# Designing a minibinder against a bacterial UPF0175 family protein

The target is a bacterial UPF0175 family protein with this sequence: MKTEKITFNVPEDVLASLKVGVKGLELDMRRFLALQYFKKKRLSMGKAAKLAGMNRFDFMDFLVSEGVVLFDYDESAVGEELEGVKRLGELIS

The starting design is a 66-residue minibinder: SKEETLRELRRLLAQKERTAGFAYDMHKDAKAAGNKEIEKASYELLMETLADEQALEDAIDEVEAQ

This is the structural model for those sequences.
Amino acid sequence: MKTEKITFNVPEDVLASLKVGVKGLELDMRRFLALQYFKKKRLSMGKAAKLAGMNRFDFMDFLVSEGVVLFDYDESAVGEELEGVKRLGELIS
Amino acid sequence: SKEETLRELRRLLAQKERTAGFAYDMHKDAKAAGNKEIEKASYELLMETLADEQALEDAIDEVEAQ
């Protein structure tokens, strides 16, 4: 897998205020950016997990811990879809 | 066509992502409730679905590279 490297500077006073160190900041940046791209539909679950440096299951745990709903189903829409499938089957048979 | 193929693959991927979310919730709920049978079945469904997601992602990447 080909990779690209991103490099930038962080002001020392900002880093000190966060109290996570450079490595901790890197991990936070990866996780939270991946979360945002996933929520905004810019990345699939798999691509976002890859950006976060996590397997998919751990990334799902992370999303839930941050309040992201993984499954949200509209009973009205599901009911209409099932009714449509049923009616189509009646018309064909 | 390439566009139709990608549209279908992405639709399937979105479907798998919804199934994975359902299986994840069911797994966590079953585990909290102590329902070992459902806990195991939902975990197996989740792992299968995540593998399907990976295969679909690989297929999408391959088509996009054409």
């Amino acid at each position: 897998m080909k990779t690209e490297k991103i490099t930038f500077n962080v002001p020392e006073d900002v880093l000190a205020s966060l109290k996570v160190g450079v490595k901790g900041l890197e991990l936070d940046m990866r996780r939270f950016l991946a979360l945002q791209y996933f929520k905004k539909k810019r990345l699939s679950m798999g691509k976002a997990a890859k950006l976060a440096g996590m397997n998919r299951f751990d990334f799902m745990d992370f999303l839930v811990s941050e309040g992201v709903v993984l499954f949200d189903y509209d009973e009205s829409a599901v009911g209409e879809e099932l009714e449509g499938v049923k009616r189509l089957g009646e018309l064909i048979s | 066509s390439k566009e139709e193929t990608l549209r279908e693959l992405r639709r399937l991927l979105a479907q798998k992502e919804r199934t994975a979310g359902f299986a994840y919730d069911m797994h966590k709920d079953a585990k909290a409730a102590g329902n070992k049978e459902i806990e195991k079945a939902s975990y197996e469904l989740l792992m299968e679905t995540l593998a399907d997601e990976q295969a679909l992602e690989d297929a999408i990447d391959e088509v996009e590279a054409q």

All structures and binding effects described here are inferred by computation rather than observed in experiments.

## The surface around target Phe57 and Met60

The first design combines R18V and Y24L in the binder's first helix, and predicted binding is much weaker. In the starting design, binder Arg18 only grazes target Phe71, whereas binder Tyr24 lies against target Phe57, Met60, Asp61, Val64 and Leu70 and hydrogen-bonds to Asp61. Leucine has neither the broad ring nor the hydroxyl, which makes Y24L the likelier cause, although the variant yields no reliable bound structure to inspect. The starting design remains the running best.

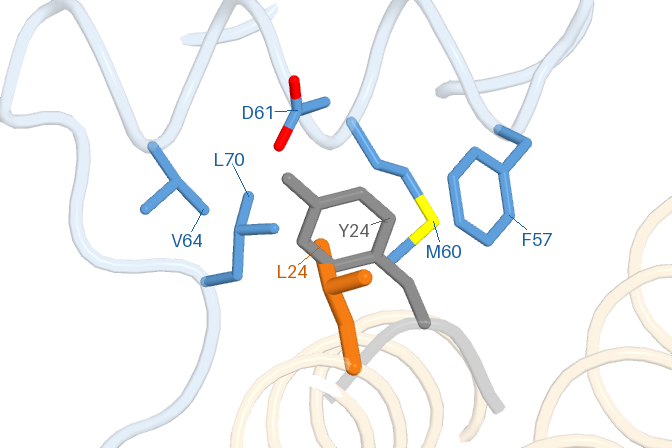
Y24L beside target Phe57, Met60, Asp61, Val64 and Leu70, with the old side chain in gray, the new one in orange and target residues in blue. In every panel, a dashed line is a polar contact in that particular model; a bond that most other predictions lack is treated as absent in the text.

Y24I, made alone, also leaves predicted binding far weaker. Again the binder cannot be placed with confidence, but now a single mutation is responsible. Isoleucine is hydrophobic, so nonpolar character alone appears insufficient here. The site probably needs tyrosine's reach, its flat shape, its hydrogen bond or some combination of these.

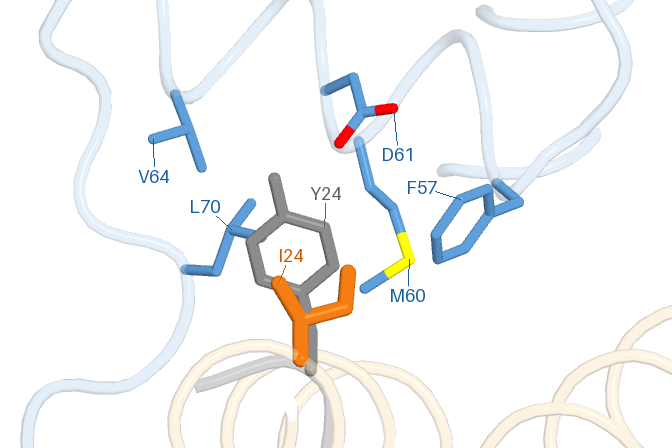
Y24I laid onto the earlier pose, near target Phe57, Met60, Asp61, Val64 and Leu70.

## The second helix and target Arg56

With L50F and E57K in the second helix, predicted binding is much weaker. Binder Leu50 originally rests against target Arg56, while binder Glu57 forms a salt bridge with that arginine and hydrogen-bonds to target Ser44 and the backbone of Gly46. Lysine reverses the charge and cannot accept those hydrogen bonds. That could explain why no dependable pose emerges, but this design cannot separate the two mutations.

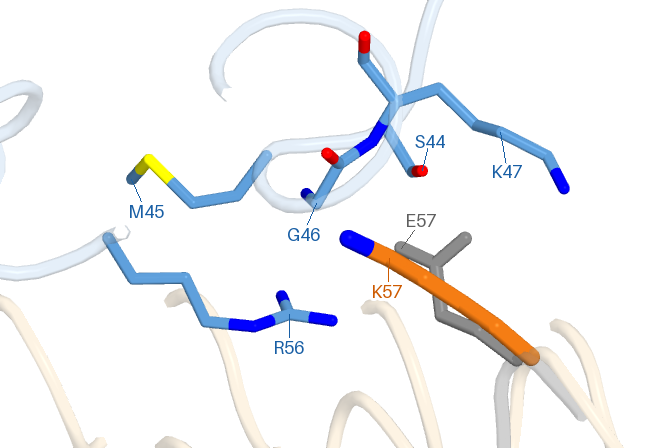
E57K superimposed on the earlier pose, near target Ser44, Gly46, Lys47 and Arg56.

The next design pairs L46D with Q54G and is predicted to bind far more weakly. Binder Leu46 normally covers target Phe57 and Met60, and binder Gln54 hydrogen-bonds to target Arg56. Aspartate would press a charge against a nonpolar surface, while glycine removes the bonding side chain and tends to destabilize helices. Either could contribute, and the variant's placement is too uncertain to say more.

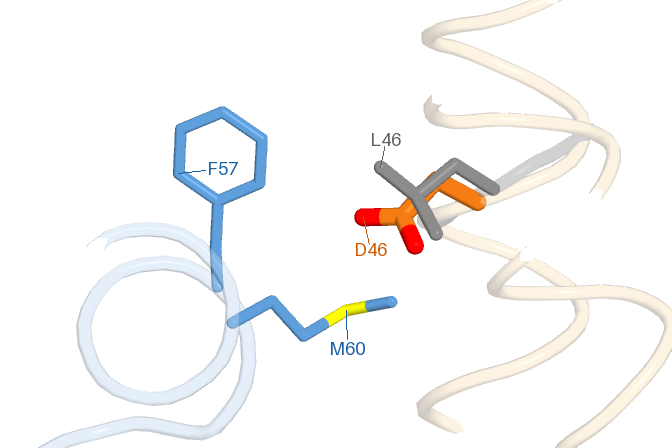
L46D laid onto the earlier pose, beside target Phe57 and Met60.

E53K alone makes predicted binding much weaker. Binder Glu53, like Glu57, forms a salt bridge with target Arg56, and with lysine in its place no convincing complex is found. The likely reason is that attraction becomes repulsion.

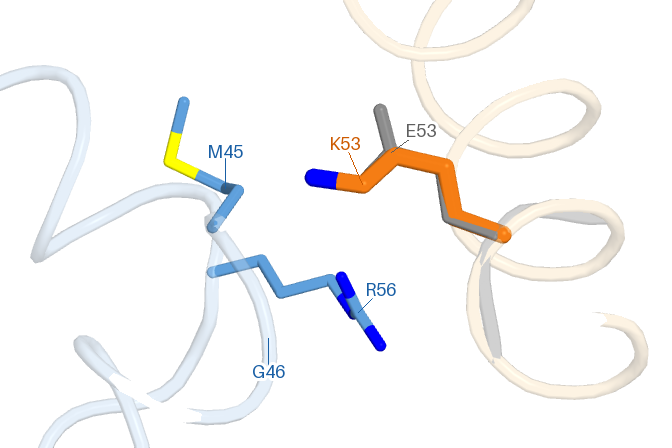
E53K superimposed on the earlier pose, near target Met45, Gly46 and Arg56.

## Target Phe71 and the helix beyond it

Combining R18V with F22W gives weaker predicted binding. Binder Val18 brushes target Phe71 as lightly as the arginine does. Binder Phe22, however, sits against Phe71, whereas Trp22 only skims target Glu81, and the binder shifts. The larger ring may fit poorly, although R18V cannot be excluded as a cause.

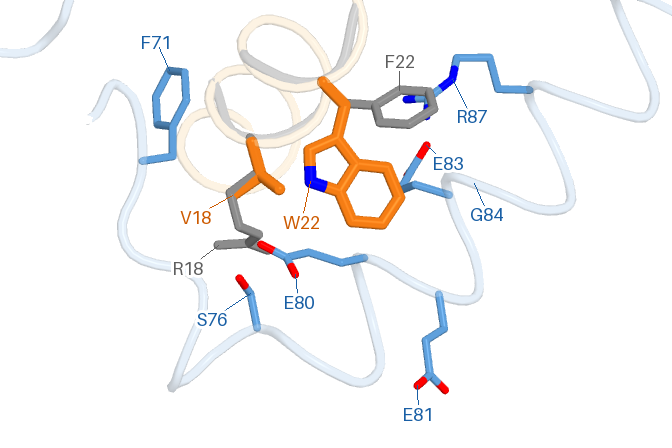
F22W and R18V near target Phe71, Glu80, Glu81 and Gly84, with the old binder laid onto the new pose.

The next design carries Q15R and L45Y, one in each helix, and predicted binding is stronger. Neither original residue contacts the target consistently. Binder Arg15 now lies against target Glu80 and forms salt bridges with Glu80 and Glu83, while binder Tyr45 spreads over target Gly84, Arg87, Leu88 and Leu91. Binder Phe22 also gains contact with target Tyr73.

Both mutations plausibly help: the arginine complements an acidic patch, and the ring can approach the target helix closely where glycine leaves room. This design becomes the running best, and both mutations are carried forward.

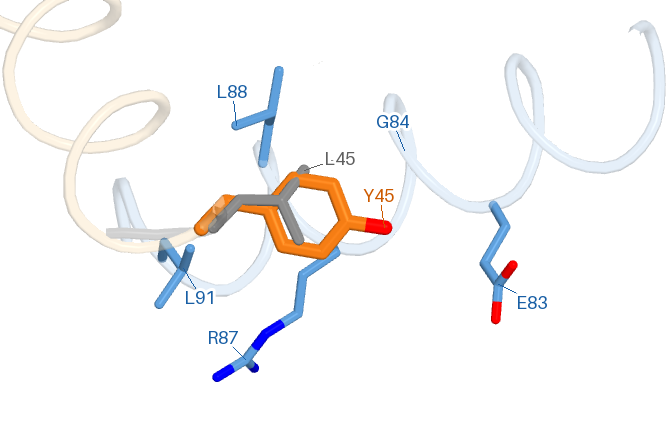
L45Y beside target Gly84, Arg87, Leu88 and Leu91, with the old binder laid onto the new pose.

## The first helix opposite target Phe57 and Asp61

When Y24W is added to this running best, predicted binding is much weaker. Binder Trp24 still contacts target Phe57, Met60 and Asp61 and still hydrogen-bonds to Asp61, but it misses Val64 and Leu70. Elsewhere, binder Met47 and Leu50 gain target Phe57, while binder Phe22 loses target Tyr73 and Leu88. Together with the isoleucine result, this suggests that tyrosine's particular shape matters, since even an aromatic hydrogen-bond donor does not replace it.

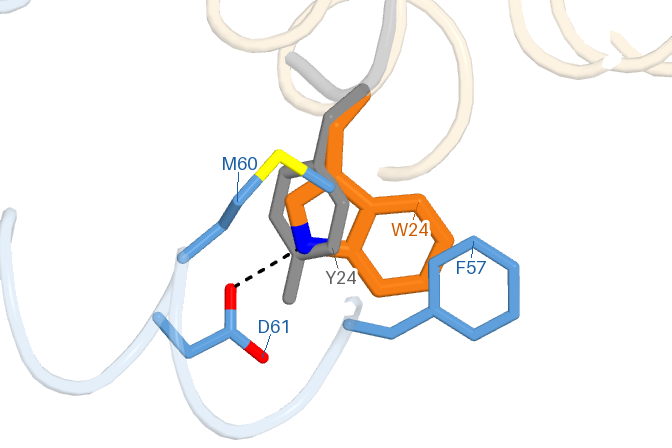
Y24W near target Phe57, Met60 and Asp61, with the old binder laid onto the new pose.

D25N and H27Y together leave predicted binding about the same. Binder residue 25 stays at the fringe of target Phe71, and binder Tyr27 rests on target Phe57 as the histidine does. Changes elsewhere may offset each other: binder Glu57 gains a salt bridge to target Lys47, while binder Arg15 loses its bridge to target Glu83. Neither mutation is kept.

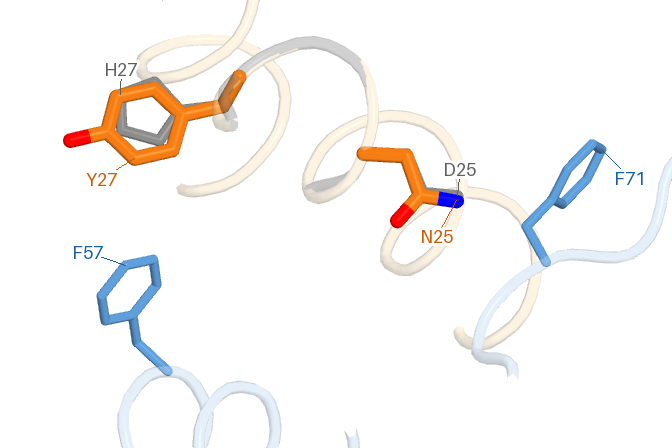
H27Y and D25N beside target Phe57 and Phe71, with the old binder laid onto the new pose.

For K28E with A41L, predicted binding is weaker. Binder Lys28 forms a salt bridge with target Asp61, and glutamate instead brings two negative charges together. Binder Ala41 lightly touches target Leu88, Leu91 and Ile92, yet the larger leucine finds no consistent contact. The charge reversal is the more evident explanation, though it is not tested alone.

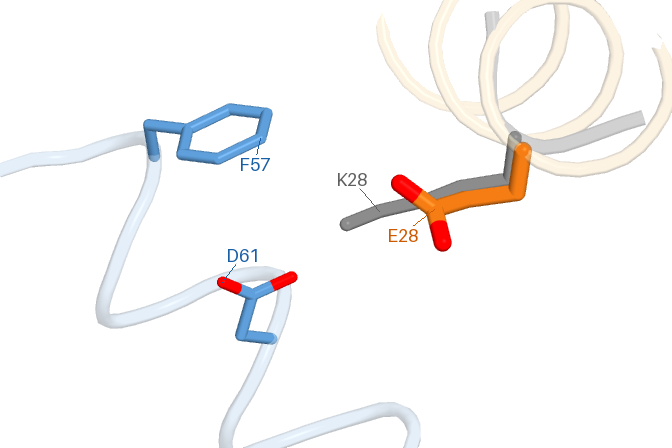
K28E beside target Phe57 and Asp61.

## The region around target Glu80

A design with R15N and A41Q has weaker predicted binding. Binder Asn15 still touches target Glu80, but the short, neutral side chain cannot form the salt bridges to Glu80 and Glu83. Binder Gln41 merely grazes target Leu91. The missing positive charge probably matters most, although position 41 may contribute.

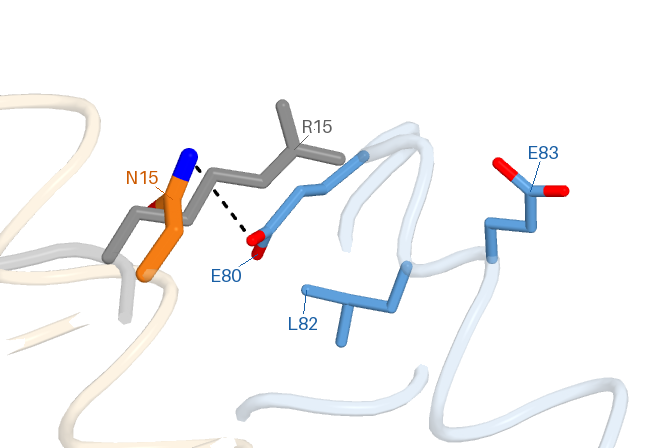
R15N near target Glu80, Leu82 and Glu83.

F22Y and E53D together make predicted binding far weaker. In the running best, binder Phe22 nestles among target Phe71, Tyr73, Glu81, Gly84 and Leu88. Tyr22 keeps Phe71 but otherwise meets target Leu82, Val85 and Lys86, and binder Arg15 loses its salt bridges. Meanwhile, binder Asp53 hardly reaches target Arg56, so that bridge disappears too. Both mutations look conservative, yet an added hydroxyl, a shortened acid or both apparently suffice to rearrange the interface.

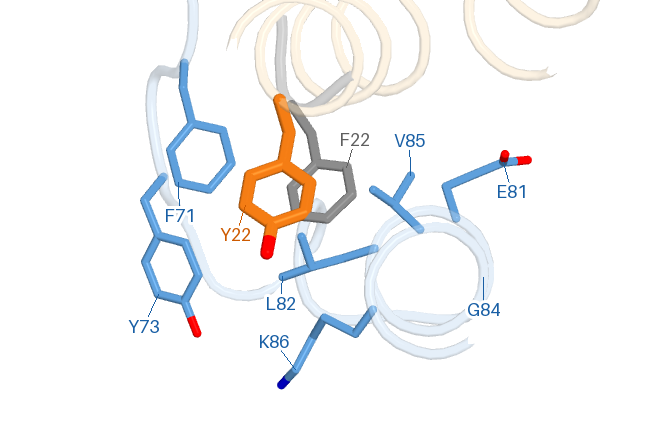
F22Y among target Phe71, Tyr73, Glu81, Leu82, Gly84, Val85 and Lys86.

## The charged flanks of the interface

With H27M and D61I, the binder is predicted to bind much more weakly. Binder Met27 preserves the histidine's contact with target Phe57. Binder Asp61, in the second helix, forms a salt bridge with target Lys47, whereas Ile61 makes no lasting contact. Nearby binder Glu57 also loses its hydrogen bond to the backbone of target Gly46. Disruption of this polar cluster is a reasonable explanation, but losing the ring at position 27 may also matter.

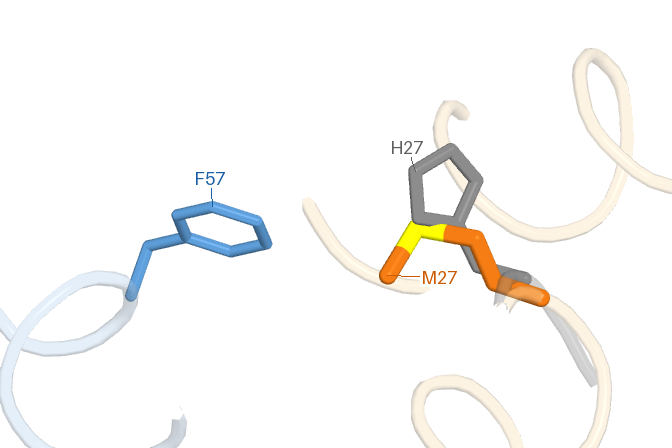
H27M beside target Phe57.

R15E on its own gives weaker predicted binding. The salt bridges to target Glu80 and Glu83 vanish, and binder Glu15 places a negative charge near Glu80. Binder Phe22 also loses target Tyr73 and Leu88. This single mutation shows that position 15 matters in the model, and it agrees with the asparagine variant in suggesting a preference for positive charge.

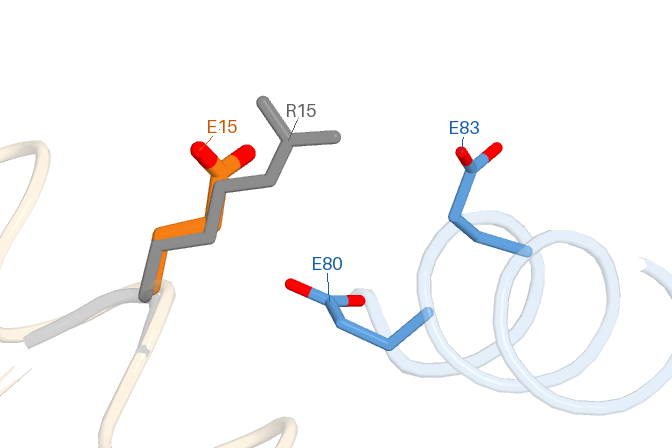
R15E near target Glu80 and Glu83.

## Side chains near target Arg56 and Phe71

The next design makes L50F alone, and predicted binding is stronger. Where binder Leu50 contacts only target Arg56, Phe50 extends across Arg56, Phe57 and Met60. Its ring probably covers the nonpolar surface more fully, and aromatic faces also pair well with arginine. Binder Tyr43 gains target Phe57, though some contacts lapse, including that of binder Leu46 with target Met60.

This design becomes the running best. It also points to E57K as the damaging mutation in the earlier pair with L50F, although the two designs have different backgrounds.

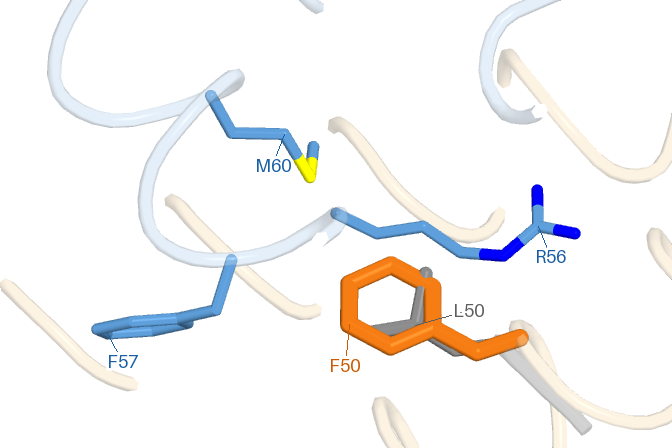
L50F beside target Arg56, Phe57 and Met60.

Adding Q54W leads to weaker predicted binding. Binder Trp54 leans on target Arg56 but gives up the glutamine's hydrogen bond to it. At this position, a hydrogen-bond acceptor seems to be worth more than a large ring.

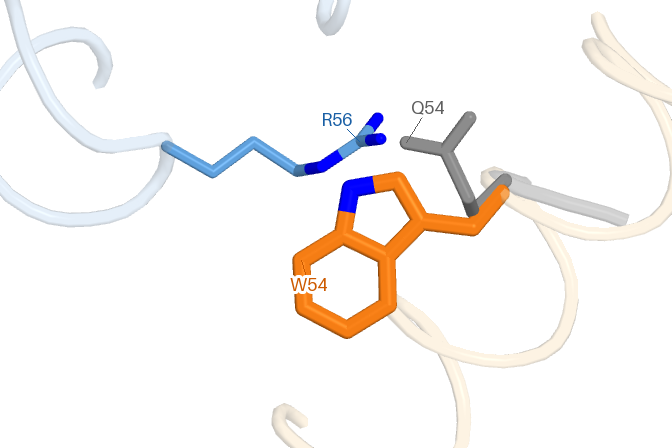
Q54W beside target Arg56.

With D25N and D52E, predicted binding is essentially unchanged. Binder residue 25 only brushes target Phe71 in either form, and binder residue 52 has no consistent partner before or after. Mild changes at such peripheral positions plausibly matter little, and neither is retained.

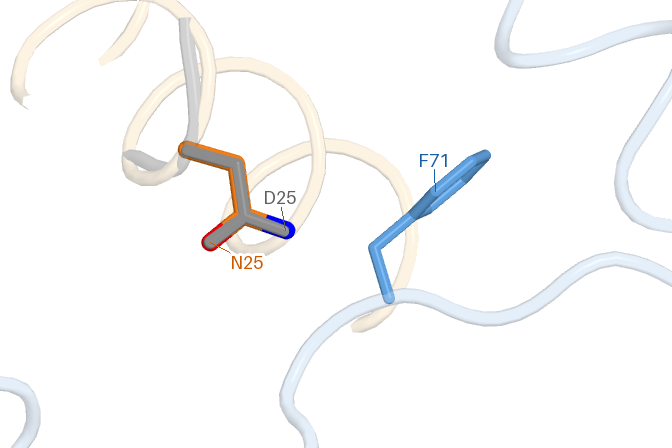
D25N near target Phe71.

## The complete interface

The best design overall carries Q15R, L45Y and L50F. Its predicted binding is much stronger than that of the starting design, and its interface is modelled with confidence.

Its sequence is: SKEETLRELRRLLARKERTAGFAYDMHKDAKAAGNKEIEKASYEYLMETFADEQALEDAIDEVEAQ

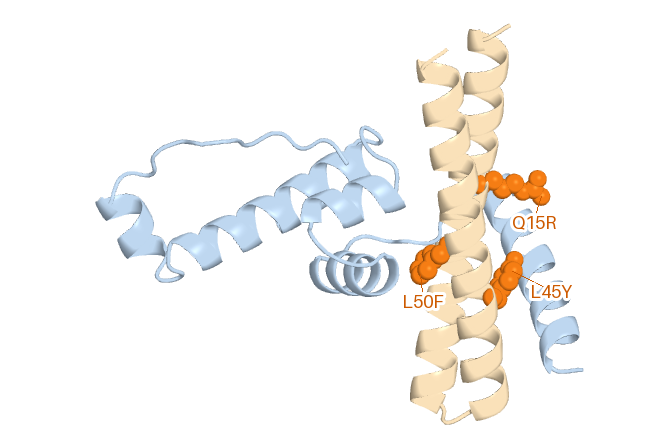
The whole final complex, with the target in pale blue, the binder in pale orange and the side chains changed by Q15R, L45Y and L50F as orange spheres.

## What the target wants from a binder

The predictions favor well-fitted aromatic rings on two target surfaces. Around target Phe57 and Met60, these are binder Tyr24 and Phe50, supported by nonpolar Leu46. Along target Phe71 and the helix containing Gly84, they are binder Phe22 and Tyr45, although the evidence for those two comes from paired mutations.

Around the rings, the predictions favor complementary charges. Binder Arg15 faces target Glu80 and Glu83, and binder Lys28 faces target Asp61. Binder Glu53 and Glu57 pair with target Arg56, aided by a hydrogen bond from binder Gln54, while binder Asp61 pairs with target Lys47.

Single mutations argue against isoleucine or tryptophan at binder position 24, charge reversal at 15 or 53, and tryptophan at 54. Paired mutations suggest, less firmly, avoiding a larger ring at 22, a charge at 46, a shorter acid at 53, and loss of the matching charges at 28, 57 and 61. Mild substitutions at 25 and 52, and tyrosine at 27, appear tolerated but bring no predicted gain.